Our target is Immunity protein 8, from Bacillales, with this sequence: MIKILSLIRDYEDWGEGEDDFVVQYELQIGLENSADYSNFSFDVISPKRLERSICDKDIEIGYGLMIMTDFNTKLVEHTVERLVRMSFGKDYDETVCQLSRYFRRRMDRDD

We start from a minibinder of 86 residues: NPNIITLTITYTLSNGNTRTVTRTIDLSRLRRQPGPRQRYQVIYWVEPNDDDDGDDDDNVDVVITIDLDIDLITGEITITVTVEER

Modelled complex:
């Protein structure tokens, strides 16, 4: 059975107000009875912060971003849970492939 | 191993039943943040386990939140655990 092993908030940066933030997460997915796991990352970003980022770069593709106006930890958790459930495939490899549509796969942490 | 934190968490559900879970956090795998203070929040989804002796009414999912606050200058680690039923 495929499970969310952990969700880790490992960075946050706030501007002057509560409407200006970026929060970085790592997501670990694995099999219940296996030492194998896959790491993903994504950012939760406010529209105000995103707008400033675009002004510096001209364009943002939006891969690996969750955009929310007010930061809400429980909504992030529920959204992750929903996206993982939507990505369940025939086996582990297919599920990881599907998750890569939403989350950035991290490969340098495997061993 | 000094980089591994093992947490054994015992909590009481609203129905009065007690559960115990064990989780490990490998500090060496956490992303280094700017500055000497490292702050992480680790979230686990804990589902009802099979073979809990004799209490099938115990189908409550739990979310465990671990707040880690590490001071790299002093080496002190502060851990706060929060448990919520879903």
């Amino acid at each position: 059975m495929i499970k969310i092993l952990s969700l880790i908030r490992d960075y946050e940066d706030w501007g002057e107000g509560e409407d200006d933030f970026v929060v970085q997460y790592e997501l670990q997915i694995g099999l219940e009875n296996s030492a194998d796991y896959s790491n993903f990352s994504f950012d939760v970003i406010s529209p105000k912060r995103l707008e400033r980022s675009i002004c510096d770069k001209d364009i943002e593709i939006g891969y690996g971003l969750m955009i929310m106006t007010d930061f809400n930890t429980k909504l992030v958790e529920h959204t992750v849970e929903r996206l993982v459930r939507m990505s369940f495939g025939k086996d582990y490899d297919e599920t990881v492939c599907q998750l890569s549509r939403y989350f950035r796969r991290r490969m340098d942490r495997d061993d | 191993n000094p980089n591994i934190i093992t947490l054994t968490i015992t909590y009481t559900l609203s129905n009065g039943n007690t559960r115990t879970v064990t989780r490990t956090i490998d500090l060496s795998r956490l992303r280094r943040q700017p500055g000497p203070r490292q702050r992480y929040q680790v979230i686990y989804w804990v589902e009802p386990n099979d073979d809990d002796d004799g209490d099938d009414d115990d189908n409550v999912d739990v979310v465990i939140t671990i707040d880690l606050d590490i001071d790299l200058i002093t080496g002190e680690i502060t851990i706060t655990v929060t448990v919520e039923e879903r």

The site is the edge of a target β-sheet and the helix beside it. The binder's third strand pairs with that edge through backbone hydrogen bonds to target Leu7 and Arg9. A binder loop reaches over the sheet toward target Asp10, Gln24 and Tyr37, while the target's helix presents the charged side chains of Lys74, Glu77 and Glu81.

Every structure here, and every verdict on whether binding rises, falls or holds, is computed rather than measured. Each mutant is made from the best design so far, the baseline, and compared with it.

We begin on the binder's fifth strand with Glu84 to Arg. The glutamate forms a salt bridge with target Lys74. The mutant is expected to bind about as well, so the baseline stays. The arginine sits near the like charge of Lys74 but finds a salt bridge with target Glu77. With both charges on offer, this part of the helix can apparently accommodate either sign.

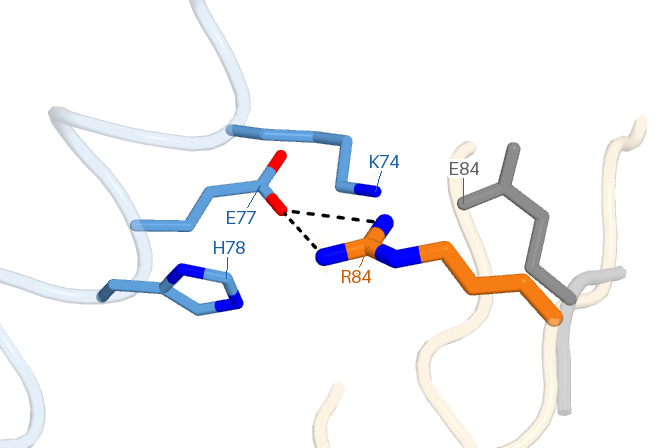
Binder Glu84 to Arg, with the old side chain in gray, the new one in orange, and target Lys74, Glu77 and His78 in blue. In every panel, a dashed line is a polar contact in that particular model; the text follows the consensus of the predictions, so the two can differ.

In the binder's loop, we change Gln33 to Leu. The glutamine hydrogen-bonds to the backbone of target Asp10. We get what is expected to be a much weaker binder, and drop it. Leucine still rests against Asp10, but its side chain cannot form a hydrogen bond, which suggests that the polar link helps hold the loop in place.

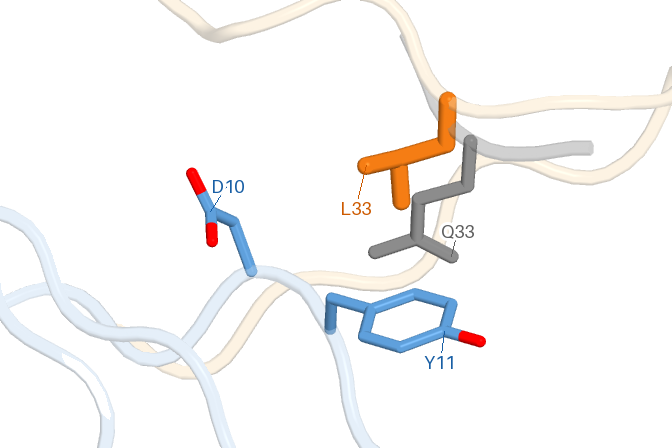
Binder Gln33 to Leu, beside target Asp10 and Tyr11.

On the third strand, take Trp45 to Ser. The tryptophan lies against target Ile4, Leu7 and Glu77, between sheet and helix. This mutant is expected to be a far weaker binder. It cannot be placed reliably on the target, so we have no new contacts to read. A small, polar serine probably leaves bare the nonpolar surface that the ring covers.

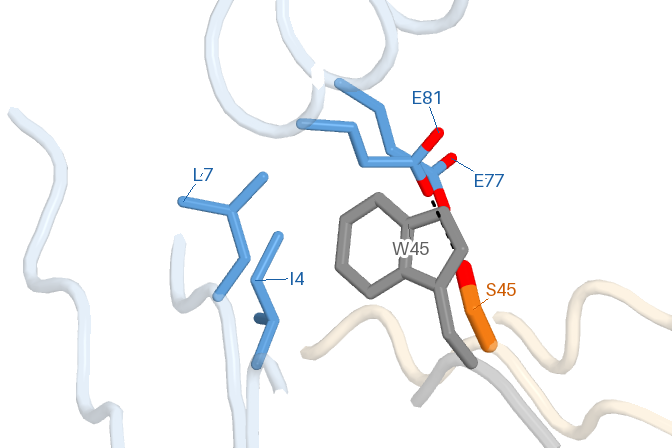
Binder Trp45 to Ser, with target Ile4, Leu7, Glu77 and Glu81.

Now Glu84 to Gln, which removes the charge that pairs with target Lys74. Predicted binding is essentially unchanged, and we keep the glutamate. Glutamine reaches the same lysine with a hydrogen bond. Negative, positive and neutral side chains all fare alike here, so the salt bridge seems dispensable.

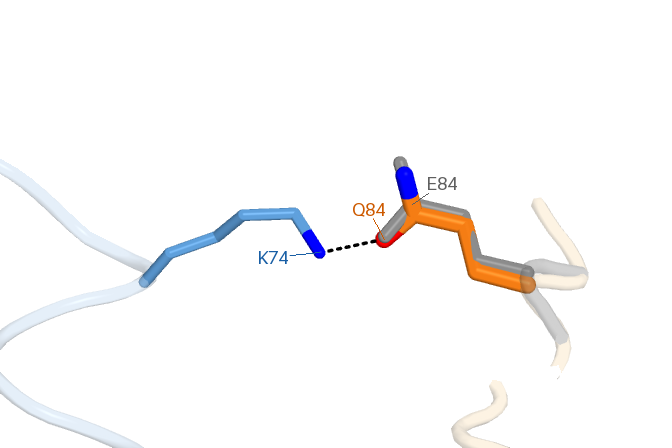
Binder Glu84 to Gln, next to target Lys74.

Next is Ile43 to Thr, on the third strand. The isoleucine pairs its backbone with target Leu7 and leans on both Leu7 and Glu77. The mutant is expected to be a stronger binder and becomes the baseline. Threonine keeps the backbone pairing and adds a hydrogen bond to Glu77, although binder Arg29 loses its bond to target Tyr37. The likely advantage is that threonine retains the β-branched shape that suits a strand while offering the carboxylate a hydroxyl.

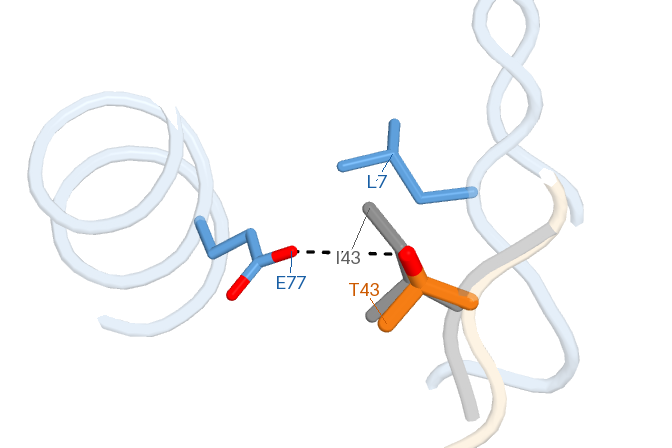
Binder Ile43 to Thr, with target Leu7 and Glu77.

Back in the loop, we try Arg29 to Tyr. In this baseline the arginine only grazes target Tyr37. A weaker binder is expected, so arginine stays. The tyrosine finds no lasting partner, perhaps because a rigid ring adapts less readily than a long, flexible side chain to the loop as it sits here.

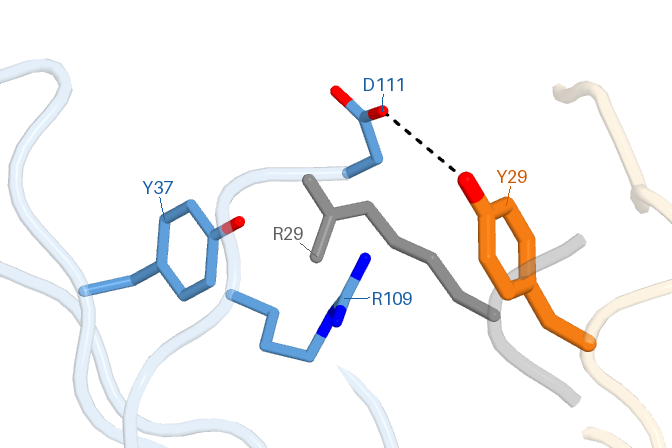
Binder Arg29 to Tyr, with target Tyr37, Arg109 and Asp111.

On the binder's first strand, we change its own Ile4 to Phe. The isoleucine has no consistent contact with the target. The mutant is expected to be neither a stronger nor a weaker binder, and is not kept. Phenylalanine also stays clear of the target, which probably explains the indifference.

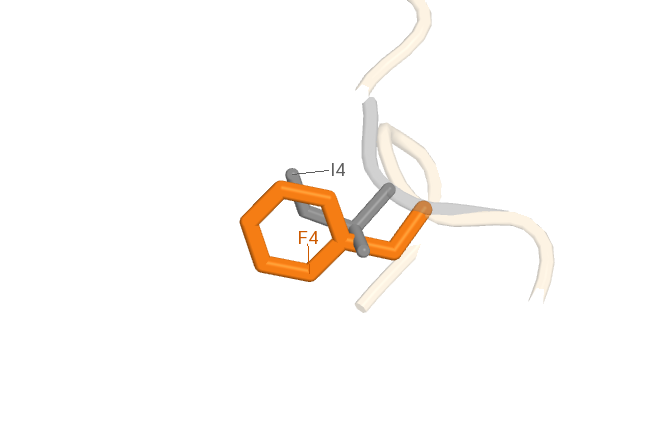
Binder Ile4 to Phe, with no target residue near enough to be drawn.

Here three mutations come together: Tyr40 to Ser and Val42 to Thr on the third strand, and Arg86 to Ile at the binder's C-terminus. Tyr40 rests on target Asp10, Val42 touches target Ile8, and Arg86 forms a salt bridge with target Glu81. The combination is expected to be a much weaker binder and is discarded. Its position on the target is too uncertain to give contacts. Losing a ring, a nonpolar contact and a charge pair could each hurt, and we cannot separate them.

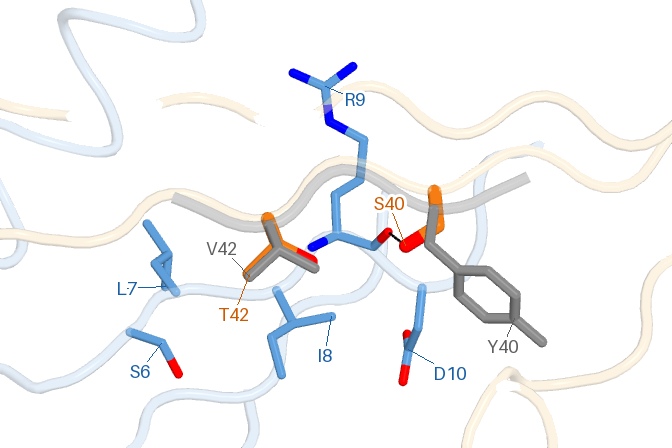
Binder Val42 to Thr and Tyr40 to Ser, along target residues Ser6 to Asp10.

What about Tyr40 to Arg by itself, replacing the ring that lies on target Asp10? This is expected to be a far weaker binder too. Arginine still touches Asp10 and hydrogen-bonds to its backbone, but the neighboring loop suffers. Binder Leu30 leaves target Ile8, and binder Arg31 and Gln33 lose their respective packing and hydrogen bond with Asp10. A positive charge beside an aspartate looks attractive, yet the tyrosine may matter more as a support for the loop.

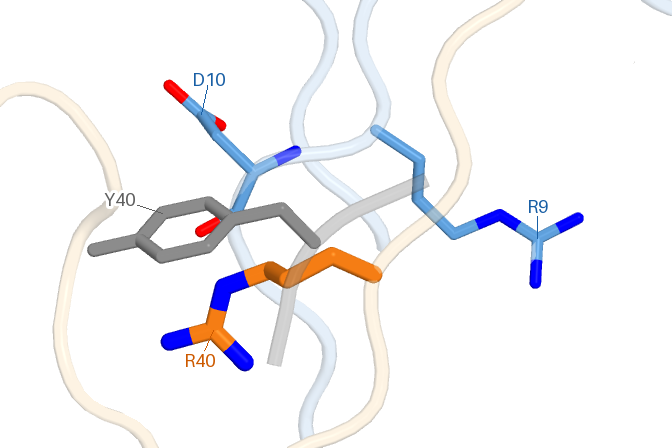
Binder Tyr40 to Arg, beside target Arg9 and Asp10.

Consider Trp45 to Phe. In the current baseline, the tryptophan contacts target Ile4, Leu7, Glu77 and Glu81, and hydrogen-bonds to Glu81. The result is expected to be a stronger binder, and we carry it forward with Thr43. Phenylalanine touches the same residues without the hydrogen bond. Meanwhile, binder Thr43 settles against Glu77, and binder Arg29 regains its bond to target Tyr37. The smaller ring plausibly fits better between sheet and helix, letting its neighbors seat more closely.

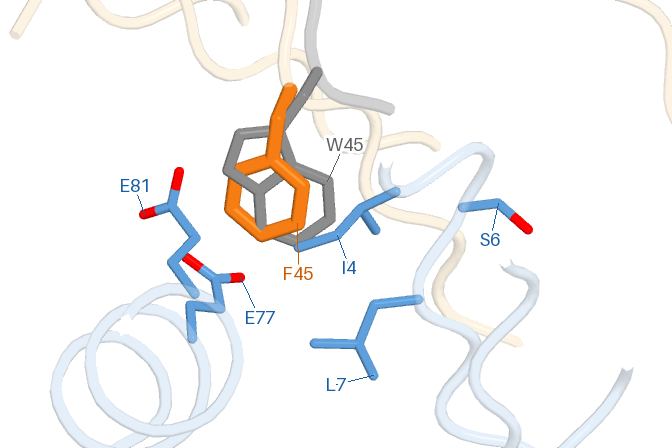
Binder Trp45 to Phe, among target Ile4, Ser6, Leu7, Glu77 and Glu81.

On this baseline we repeat Arg29 to Tyr, with the arginine now hydrogen-bonded to target Tyr37. Again the mutant is expected to be a weaker binder, and we set it aside. The tyrosine bonds to Tyr37 and to the backbone of target Asp110, lies against target Arg109, and bonds to that arginine through its own backbone. These added contacts do not explain the decline.

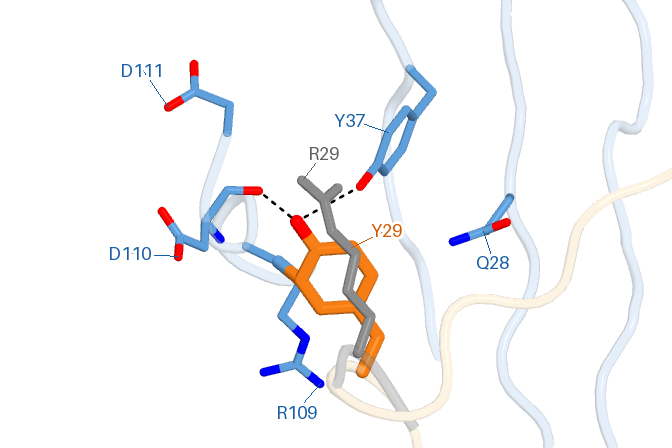
Binder Arg29 to Tyr, with target Gln28, Tyr37, Arg109, Asp110 and Asp111.

The next mutant combines Arg29 to Gly, Arg31 to Lys and Tyr40 to Phe. Arg29 bonds to target Tyr37, Arg31 bonds to target Gln24, and both Arg31 and Tyr40 touch target Asp10. A much weaker binder is expected, so none is kept. Glycine makes no lasting contact, lysine holds Gln24 but loses Asp10, and phenylalanine stays on Asp10. A more flexible, less anchored loop could be responsible, though this mutant cannot single out a cause.

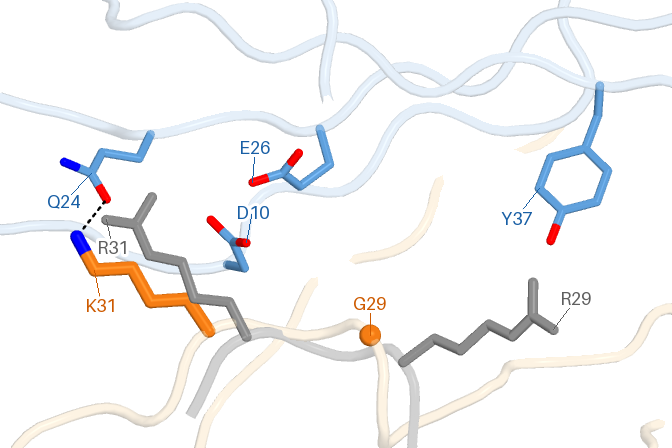
Binder Arg31 to Lys and Arg29 to Gly, with target Asp10, Gln24, Glu26 and Tyr37.

Now we isolate Tyr40 to Phe, taking only the hydroxyl from the ring beside target Asp10. This one is expected to be a weaker binder, though by less than the triple mutant, so the loop mutations probably added to that loss. Phenylalanine still lies on Asp10, and the contacts do not reveal why the hydroxyl helps. Tyrosine stays.

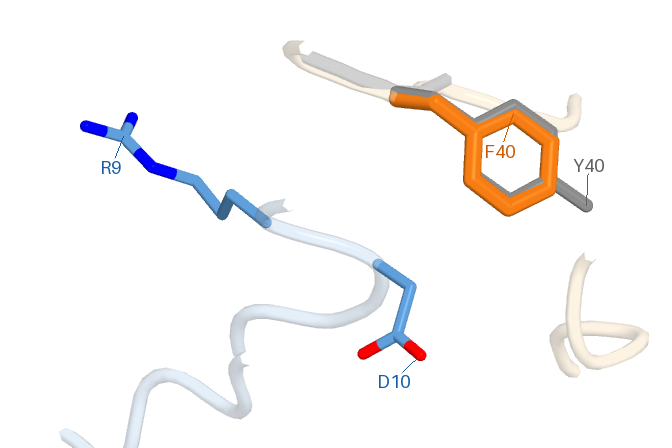
Binder Tyr40 to Phe, beside target Arg9 and Asp10.

The opposite chemical change is Phe45 to Tyr, adding a hydroxyl to the ring that touches target Ile4, Leu7, Glu77 and Glu81. The mutant is expected to be a far weaker binder. Tyrosine gains a hydrogen bond to Glu81 and a backbone pairing with target Leu5, but loses Leu7 and Glu77. Binder Thr43 shifts its packing from Glu77 to Leu7, and the binder's loop lets go of target Tyr37 and Ile8. Accommodating the hydroxyl seems to shift the binder, at a cost the new bonds do not repay.

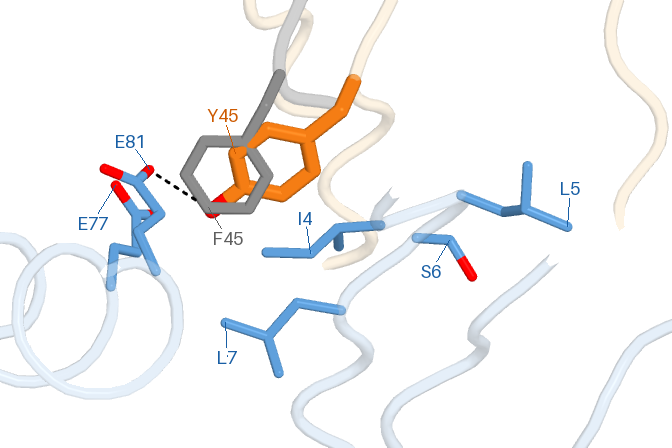
Binder Phe45 to Tyr, with target Ile4, Leu5, Leu7, Glu77 and Glu81.

In the loop, we change Ser28 to Trp. The serine has no regular partner on the target. We expect an equally good binder from the prediction, and the baseline stands. Despite its size, the tryptophan finds no partner either, so it presumably adds little in this setting.

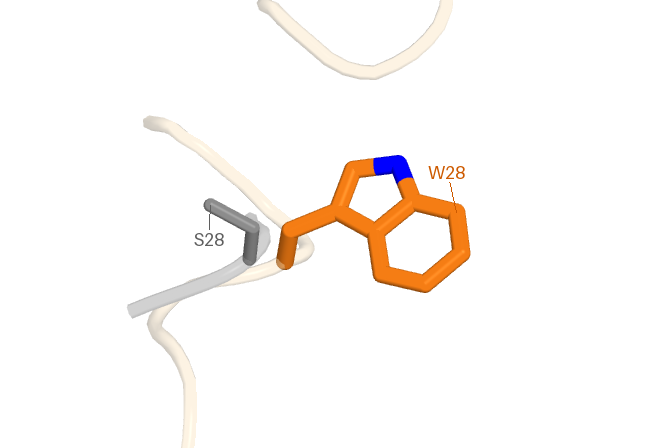
Binder Ser28 to Trp, with no target residue close enough to show.

At the C-terminus, Arg86 to Lys alters the side chain that pairs with target Glu81. Binding is expected to stay about level, and arginine remains. Lysine makes the same salt bridge, suggesting that either positive group will serve.

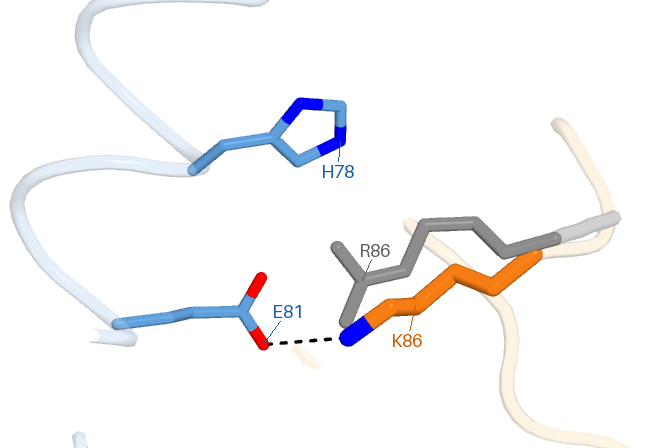
Binder Arg86 to Lys, near target His78 and Glu81.

Now we combine Ser28 to Trp, Arg29 to Tyr and, on the third strand, Tyr44 to Trp. Ser28 has no stable contact, Arg29 bonds to target Tyr37, and Tyr44 rests on target Ser6. This mutant is expected to be a stronger binder, and all three mutations enter the baseline.

Trp28 lies against target Arg109. Tyr29 contacts target Asn39 and Arg106, bonds through its backbone to Arg106, and hydrogen-bonds to the backbones of target Met107 and Arg109. Trp44 keeps the contact with Ser6 and adds a hydrogen bond to it. Elsewhere, binder Arg23 gains bonds to the backbones of target Ile4 and Leu5, and binder Asp26 bonds to target Tyr37, while binder Pro34 leaves target Tyr11. Remember that Trp28 alone is neutral and Tyr29 alone is unfavorable. The mutations may cooperate to reseat the loop, but Trp44 is never tested alone, so we cannot apportion the credit.

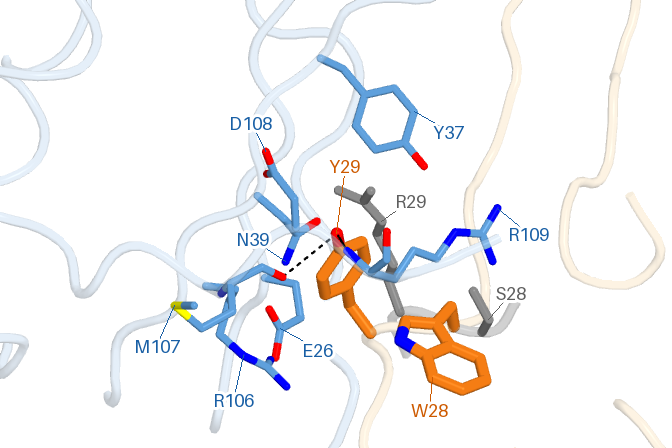
Binder Arg29 to Tyr and Ser28 to Trp, with the old binder laid onto the new pose near target Tyr37, Asn39, Arg106, Met107 and Arg109.

From here we try Phe45 to Leu, replacing the ring that sits among target Ile4, Leu7, Glu77 and Glu81. It is expected to give a weaker binder, so phenylalanine stays. Leucine reaches only Ile4 and Glu81, and binder Thr43 loses its hydrogen bond to Glu77. Being nonpolar is apparently not enough without the breadth of a flat ring.

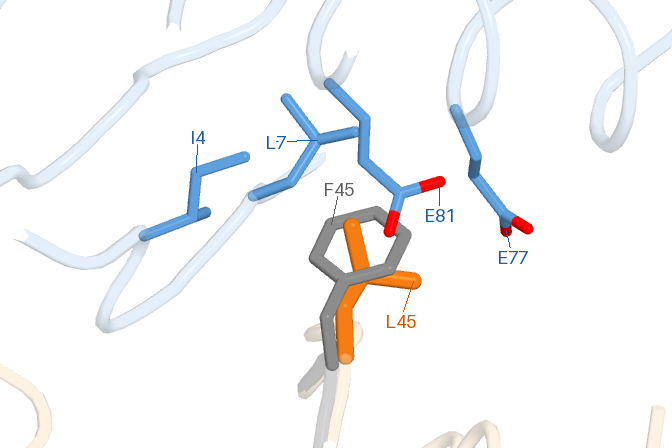
Binder Phe45 to Leu, among target Ile4, Leu7, Glu77 and Glu81.

On the second strand, we change Arg23 to Asp. The arginine hydrogen-bonds to the backbones of target Ile4 and Leu5. A much weaker binder is expected, and the mutation is dropped. Aspartate makes no lasting contact. Binder Asp26 also loses its bond to target Tyr37, and binder Tyr29 and Thr43 no longer pack against target Arg106 and Glu77, respectively. Aspartate is short and cannot donate hydrogen bonds to backbone carbonyls, so it probably releases an anchor that steadies the wider interface.

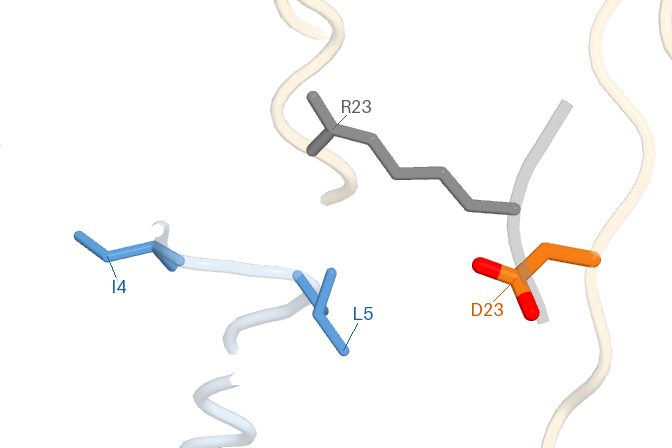
Binder Arg23 to Asp, with target Ile4 and Leu5.

The best design overall carries Ser28 to Trp, Arg29 to Tyr, Ile43 to Thr, Tyr44 to Trp and Trp45 to Phe. It is expected to be a far stronger binder than our starting design, and its interface is predicted with confidence. Here is its sequence: NPNIITLTITYTLSNGNTRTVTRTIDLWYLRRQPGPRQRYQVTWFVEPNDDDDGDDDDNVDVVITIDLDIDLITGEITITVTVEER

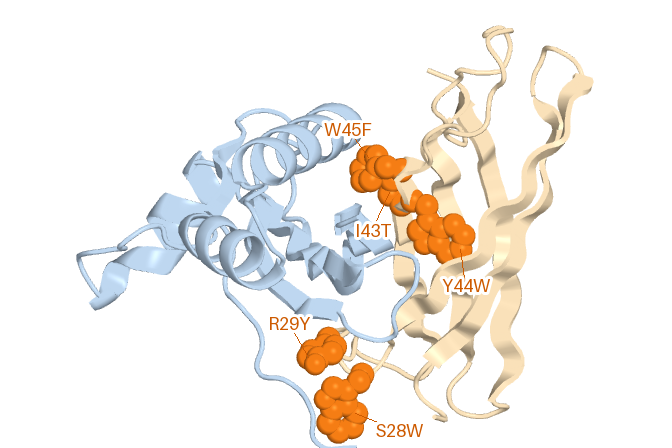
The whole final complex, with the target in pale blue, the binder in pale orange, and the side chains that differ from the start as orange spheres.

So what does this target want? The predictions favor a binder strand that pairs with target Arg9 and Leu7 through positions 41 and 43. Along it, they favor tyrosine at 40 against target Asp10, threonine at 43 to offer target Glu77 a hydroxyl, and phenylalanine at 45 between sheet and helix. Around the strand, they favor side chains that can hydrogen-bond to the target's backbone, as binder Arg23 and Gln33 do. Binder Trp28, Tyr29 and Trp44 are favored as a set, with the first two engaging the target's loop from Arg106 to Arg109. The rim is more forgiving, with several polar side chains tolerated at binder position 84, and arginine or lysine at 86.

The predictions disfavor a small, aliphatic or hydroxyl-bearing side chain at 45, arginine or phenylalanine at 40, leucine at 33, aspartate at 23, and tyrosine at 29 on its own. They also warn against judging a mutation by its own new hydrogen bonds, because contacts elsewhere in the interface may be lost in exchange.